Target, a PqqD family protein from Ktedonobacterales: MLQRNQAVLWRELAGEAVLLDPQAGCSYNLNQVGTFIWKLLDGAHSPQEIATEIAQYYDIGYEQALLDVEKLIANLQQHNLLLAPPV

Starting nanobody, numbered sequentially along its chain: QVQLQESGGGLVQAGGSLRLSCAASGNIFSPNRVGWYRQAPGKERELVAGIDSAGTTNYADSVKGRFTISRDNAKNTVYLQMNSLKPEDTAVYYCAVGVPVSDVGLYRISYWGQGTQVTVSS

A model of the two together, with the target as the first chain:
Amino acid sequence: MLQRNQAVLWRELAGEAVLLDPQAGCSYNLNQVGTFIWKLLDGAHSPQEIATEIAQYYDIGYEQALLDVEKLIANLQQHNLLLAPPV
Amino acid sequence: QVQLQESGGGLVQAGGSLRLSCAASGNIFSPNRVGWYRQAPGKERELVAGIDSAGTTNYADSVKGRFTISRDNAKNTVYLQMNSLKPEDTAVYYCAVGVPVSDVGLYRISYWGQGTQVTVSS
């Protein structure tokens, strides 16, 4: 199960996560939907489970929700914001 | 190099209004998300208001109904209209530009302004 990188500091402000990667010195902002997804990347949810929750909460199609979740996950991984999977 | 410059801060009595402006030296606002942040002495910087490229706005609960973020792409400027100001609104206000990393709402905060002081006296 995918999990947020514990070295990344973050806070939710105005319903949006602000992320700081102290190793890279980079800051990021997630919008409300991205923040919802980010909070569920806790090692206990699959991308499919997250997509189900997004689809229900925002009343959108499951397939679109899953595409959005998977795209965000890929981008978070590319920027080292998630824990790397075991080799 | 793109620079952001805030203006419009100052001293105002409680209940008063101020309009902050954030001007950019390049065409940086149109494709990007713009946020206003504030930092009071001894406190962490907080997001106050945001506006994305589609014009969708978001506000902190503490300012909702009193503050309005807007953008004028023709003038390459973003505004924060602050009404019904309270002493707890006293802070340095910063504009920041988030460049999209993802189509699905991940932004890298790539540009910060220098800040403008807002002081609200009781």

All structures and binding effects described here are computed predictions, not experimental measurements.

## Variant 1: Y59N+L106I

Binder Y59, in CDR2, only grazed target A14, while L106, in CDR3, packed against target Y28, L30, N75 and L76. Mutating both lowered predicted affinity, and the starting design remained the template. No reliable pose emerged, and the two mutations could not be judged separately.

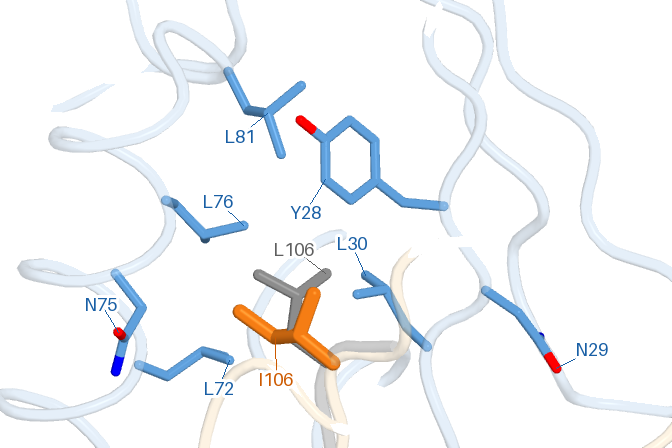
Binder L106I beside target Y28, L30, N75 and L76, with the old side chain gray, the new one orange and target residues blue. These views use one predicted model apiece and draw its polar contacts as dashes; the text follows the consensus of the predictions, so the two can differ.

## Variant 2: N58T

In CDR2, N58 hydrogen-bonded to the target's Q32 and A14 backbone. Threonine left predicted affinity about the same and was not adopted. It packed against and hydrogen-bonded to target E16 instead, apparently an even exchange of polar contacts.

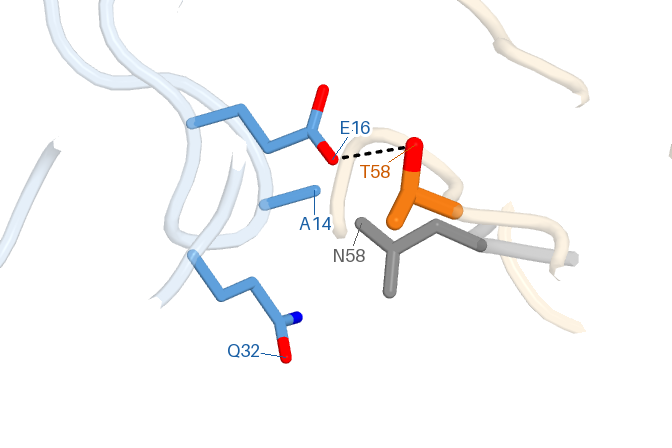
Binder N58T with target A14, E16 and Q32.

## Variant 3: I109T

I109, in CDR3, made a backbone hydrogen bond with target S27 and packed along the strand from S27 to N29. The threonine variant ranked lower and was dropped. Its pose was uncertain, but a smaller, polar side chain may have covered this strand less well.

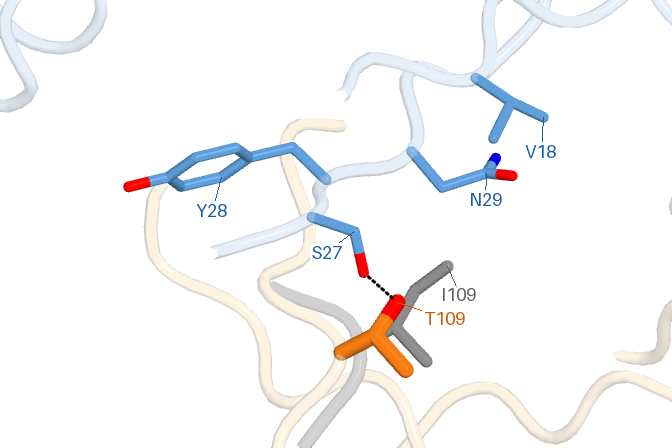
Binder I109T with target S27, Y28 and N29.

## Variant 4: N58R+I109M

These mutations replaced both the asparagine bonded to target A14 and Q32 and the isoleucine lying along target S27 to N29. Predicted affinity was far higher, and the variant became the template.

R58 packed against target E16 and formed a salt bridge with it, while M109 kept the backbone bond and packing at S27. Elsewhere, binder Y37 took over from R33 in hydrogen-bonding to target N29, binder E44 gained packing on target L9 and L20, and binder R108 lost target C26. Charge pairing and a slight reseating of the binder could both have helped, but this variant alone could not apportion the credit.

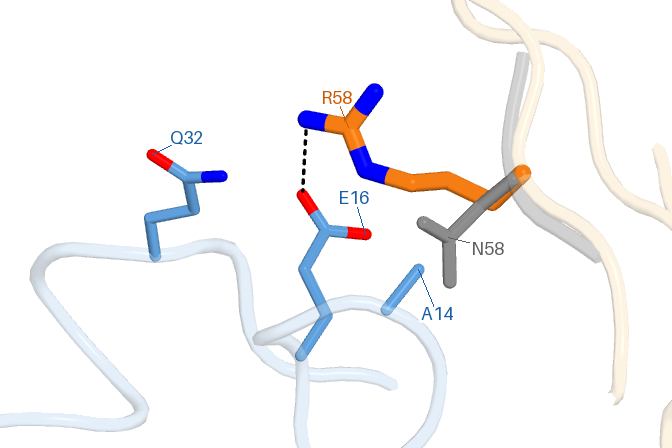
Binder N58R with target A14, E16 and Q32, the old binder superimposed on the new pose.

## Variant 5: R58L

The template's R58 lay against target E16 in a salt bridge. With leucine there, the predicted effect was negative, so arginine stayed. L58 packed on target L13 and E16, but nonpolar contact apparently could not replace the charge pair.

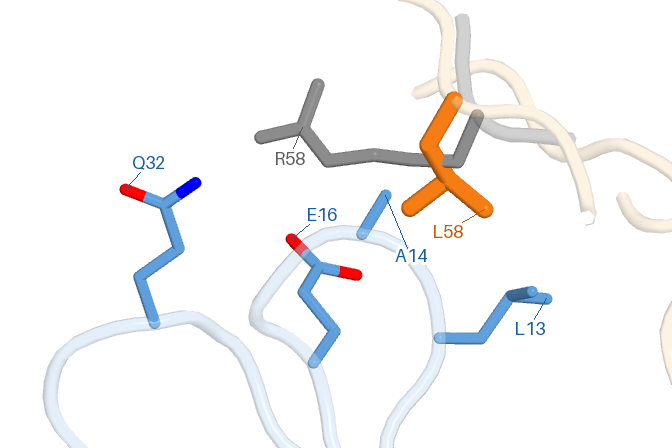
Binder R58L with target L13, A14 and E16.

## Variant 6: R58Y

Tyrosine next replaced the arginine paired with target E16. This variant ranked far lower and was discarded. It had no dependable pose; plausibly, a rigid, neutral ring was a poor substitute for a flexible, positive side chain.

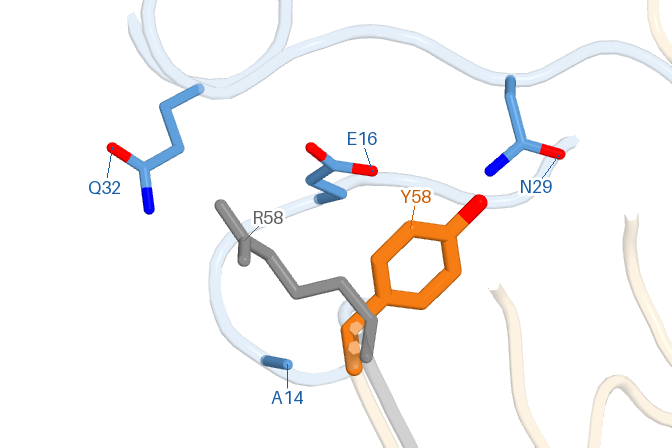
Binder R58Y with target A14, E16, N29 and Q32.

## Variant 7: V104P

V104, in CDR3, rested on the target helix at D68, K71 and L72. Proline lowered predicted affinity and was not kept. P104 touched only D68, and the binder also lost the D103 salt bridge to target K71 and the E44 packing on target L20. Proline's restricted backbone may have bent the loop away from its preferred shape.

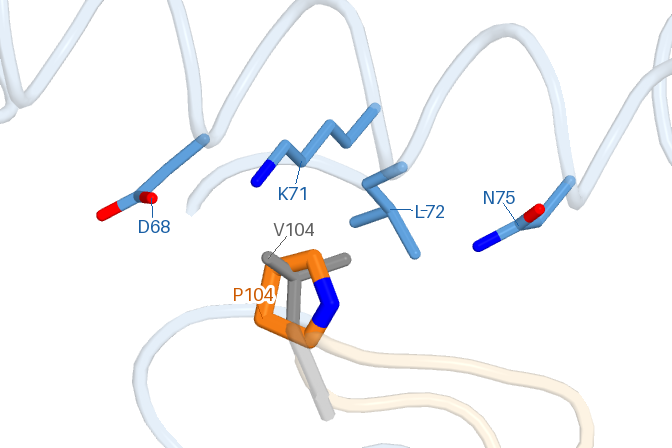
Binder V104P with target D68, K71 and L72.

## Variant 8: R33Q+Y107H

R33, in CDR1, formed a salt bridge with target E16, and Y107, in CDR3, met target N29 through packing and a backbone hydrogen bond. The predicted effect of changing both was strongly negative, leaving the template as it was. The complex could not be placed confidently. Loss of the charge, the smaller ring, or both may have been responsible.

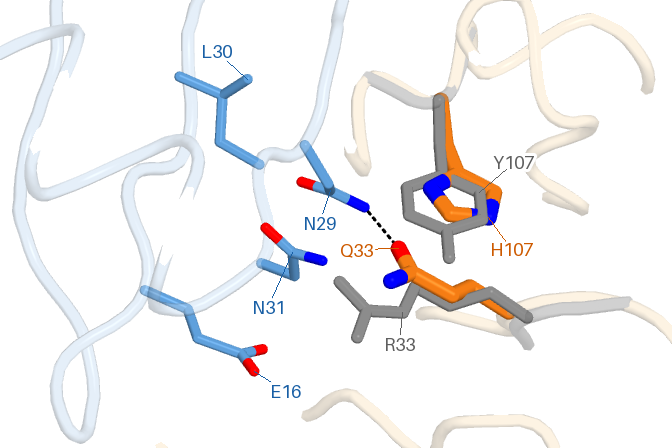
Binder R33Q+Y107H with target E16, N29, L30 and N31.

## Variant 9: R108K

R108, in CDR3, packed on target Y28. The lysine variant ranked higher and became the template. K108 retained Y28 and also reached target C26. Since both residues are positive, the gain probably reflected a better fit of the slimmer side chain.

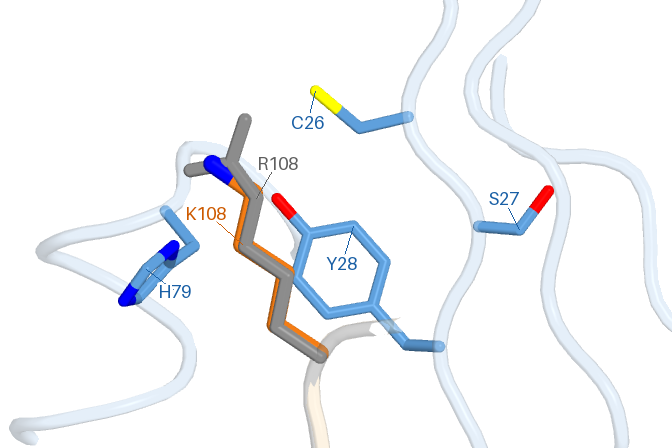
Binder R108K with target C26 and Y28.

## Variant 10: R58T

In this template, R58 combined its salt bridge to target E16 with a hydrogen bond to target N29. Predicted affinity was far lower with threonine, which was rejected. T58 merely packed on target A14. Binder R33 gained packing on N29, but Y37 lost its bond to that residue, and W112 lost contact with target S27. Threonine had matched asparagine earlier, yet seemed too short and uncharged to stand in for arginine.

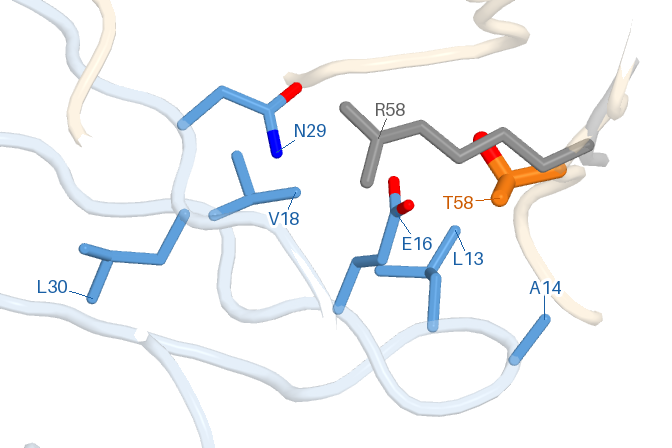
Binder R58T with target A14, E16 and N29.

## Variant 11: V104A

Alanine replaced the valine resting on target D68, K71 and L72. The predicted effect was positive, and the mutation joined the template. A104 kept K71 and L72 while releasing D68. A small side chain may have sat more comfortably against the helix, without the backbone restriction imposed by proline.

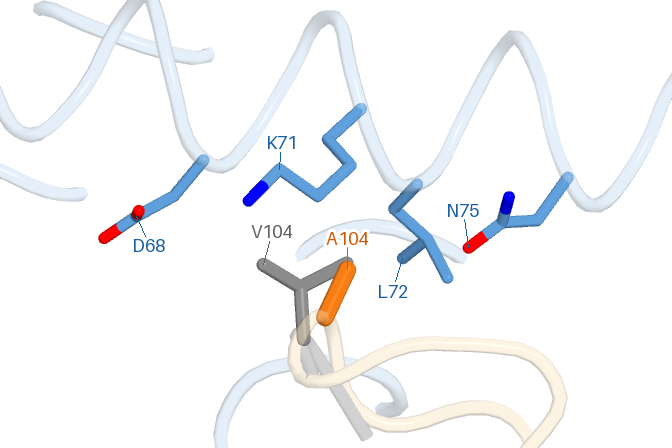
Binder V104A with target D68, K71 and L72.

## Variant 12: Y59W+V101Y

Binder Y59 lightly brushed target L13, and V101, in CDR3, packed on target N75 and H79. Enlarging both gave a variant that ranked far lower and was set aside. No trustworthy pose was obtained. Crowding was a possible cause, but could not be assigned to either position.

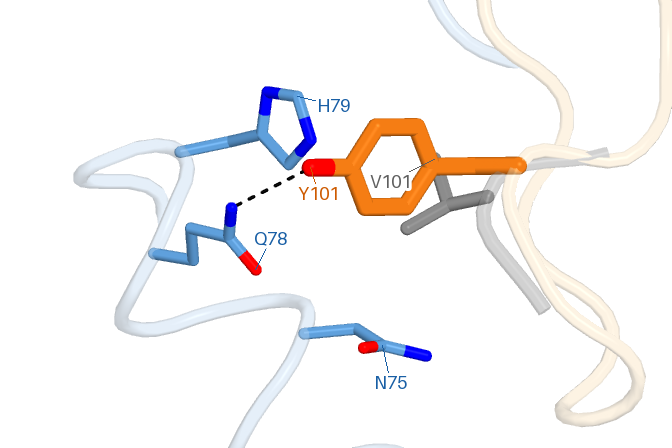
Binder V101Y with target N75, Q78 and H79.

## Variant 13: L106I

Binder L106 occupied a largely hydrophobic patch formed by target Y28, L30, N75, L76 and L81. Isoleucine, now introduced alone, made predicted affinity far lower, so leucine remained. I106 kept Y28 and L30 and touched L72, but lost N75, L76 and L81. The two residues are isomers, which suggested that shape mattered: branching nearer the backbone seemed to leave part of the patch unfilled.

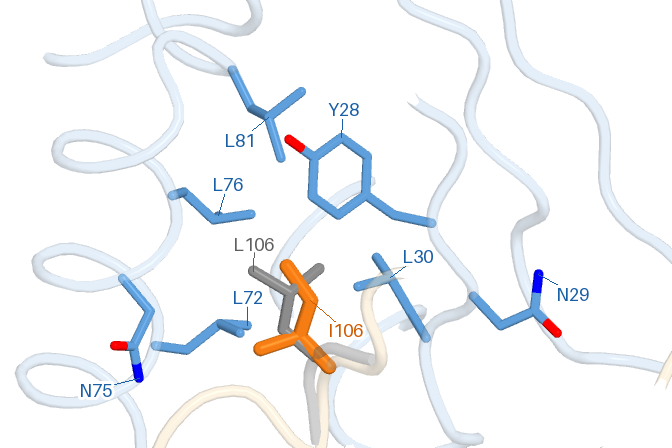
Binder L106I with target Y28, L30, L72, N75, L76 and L81.

## Variant 14: M109I

M109 packed on target S27 and shared a backbone hydrogen bond with it. Restoring isoleucine had a negative predicted effect, and methionine was retained. I109 made the same local contacts, but binder Y37 and R58 lost their hydrogen bonds to target N29, and E44 lost target L9. Methionine therefore appeared to contribute in its own right, perhaps because its flexible chain let the wider interface settle.

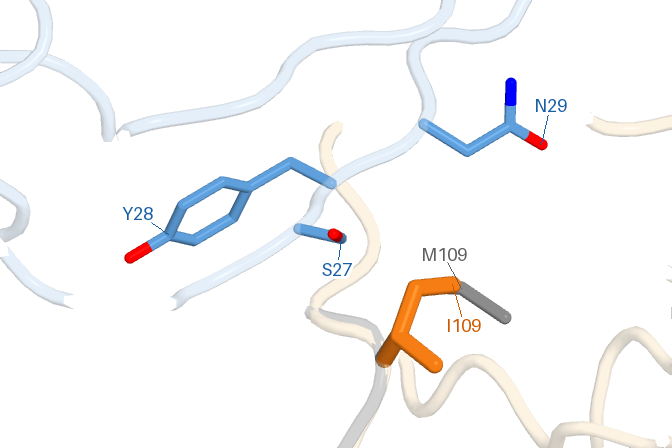
Binder M109I with target S27, Y28 and N29.

## Variant 15: R58I

Isoleucine took the place of the arginine that engaged target E16 and N29. The variant ranked far lower and was not carried forward. Like threonine in variant 10, I58 packed only on target A14, reinforcing the inference that reach and positive charge mattered here.

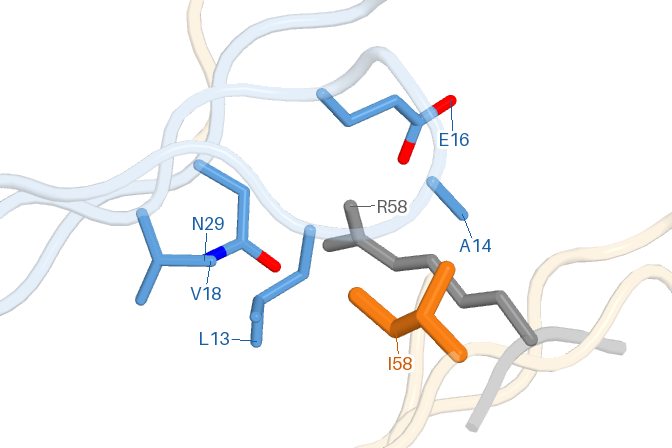
Binder R58I with target A14, E16 and N29.

## Variant 16: S110D

S110, in CDR3, had no persistent contact with the target. The predicted effect of aspartate was essentially neutral, and the template kept serine. D110 also stayed clear of the target, which probably explained why the added charge mattered so little.

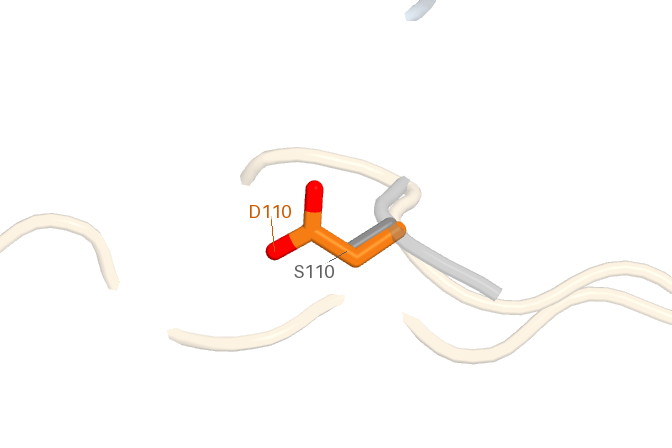
Binder S110D, with no target residue near enough to be drawn.

## Variant 17: R58S+M109S

Serines replaced R58, the partner of target E16 and N29, and M109, which lay on target S27. Predicted affinity was far lower, and the template stood. The pose was unresolved, though the result agreed with earlier signs that both positions preferred long side chains.

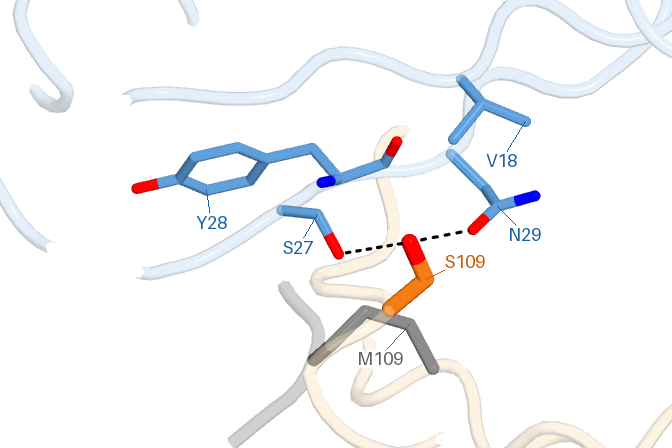
Binder M109S with target V18, S27, Y28 and N29.

## The resulting design

The best design was variant 11, carrying N58R+V104A+R108K+I109M. It ranked far higher than the starting nanobody and had a confidently predicted interface.

Final sequence: QVQLQESGGGLVQAGGSLRLSCAASGNIFSPNRVGWYRQAPGKERELVAGIDSAGTTRYADSVKGRFTISRDNAKNTVYLQMNSLKPEDTAVYYCAVGVPVSDAGLYKMSYWGQGTQVTVSS

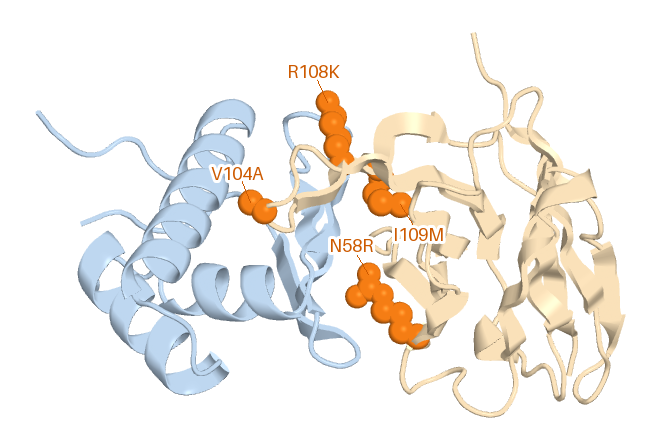
The final complex, with the target pale blue, the binder pale orange and side chains that differ from the start shown as orange spheres.

## What this target wants from a binder

The predictions favored a CDR3 running along the target strand, with backbone hydrogen bonds from binder G105, Y107 and M109 to target N31, N29 and S27. Leucine at 106 best filled the patch between that strand and the helix. Small alanine was preferred at 104, lysine at 108 and flexible methionine at 109.

Beside target E16, the models favored positive charge: arginine at binder 58 outranked every replacement, and R33 supplied another salt bridge. Binder V101, S102 and D103 met the target helix, while framework Y37, E44, L47 and W112 extended the interface, although none of these was tested alone.

The predictions argued against neutral residues in place of R58, proline at 104, isoleucine at 106, and isoleucine or threonine at 109. Changes at binder 33, 59, 101 and 107 ranked lower only as parts of pairs, so their individual tolerance remained unknown.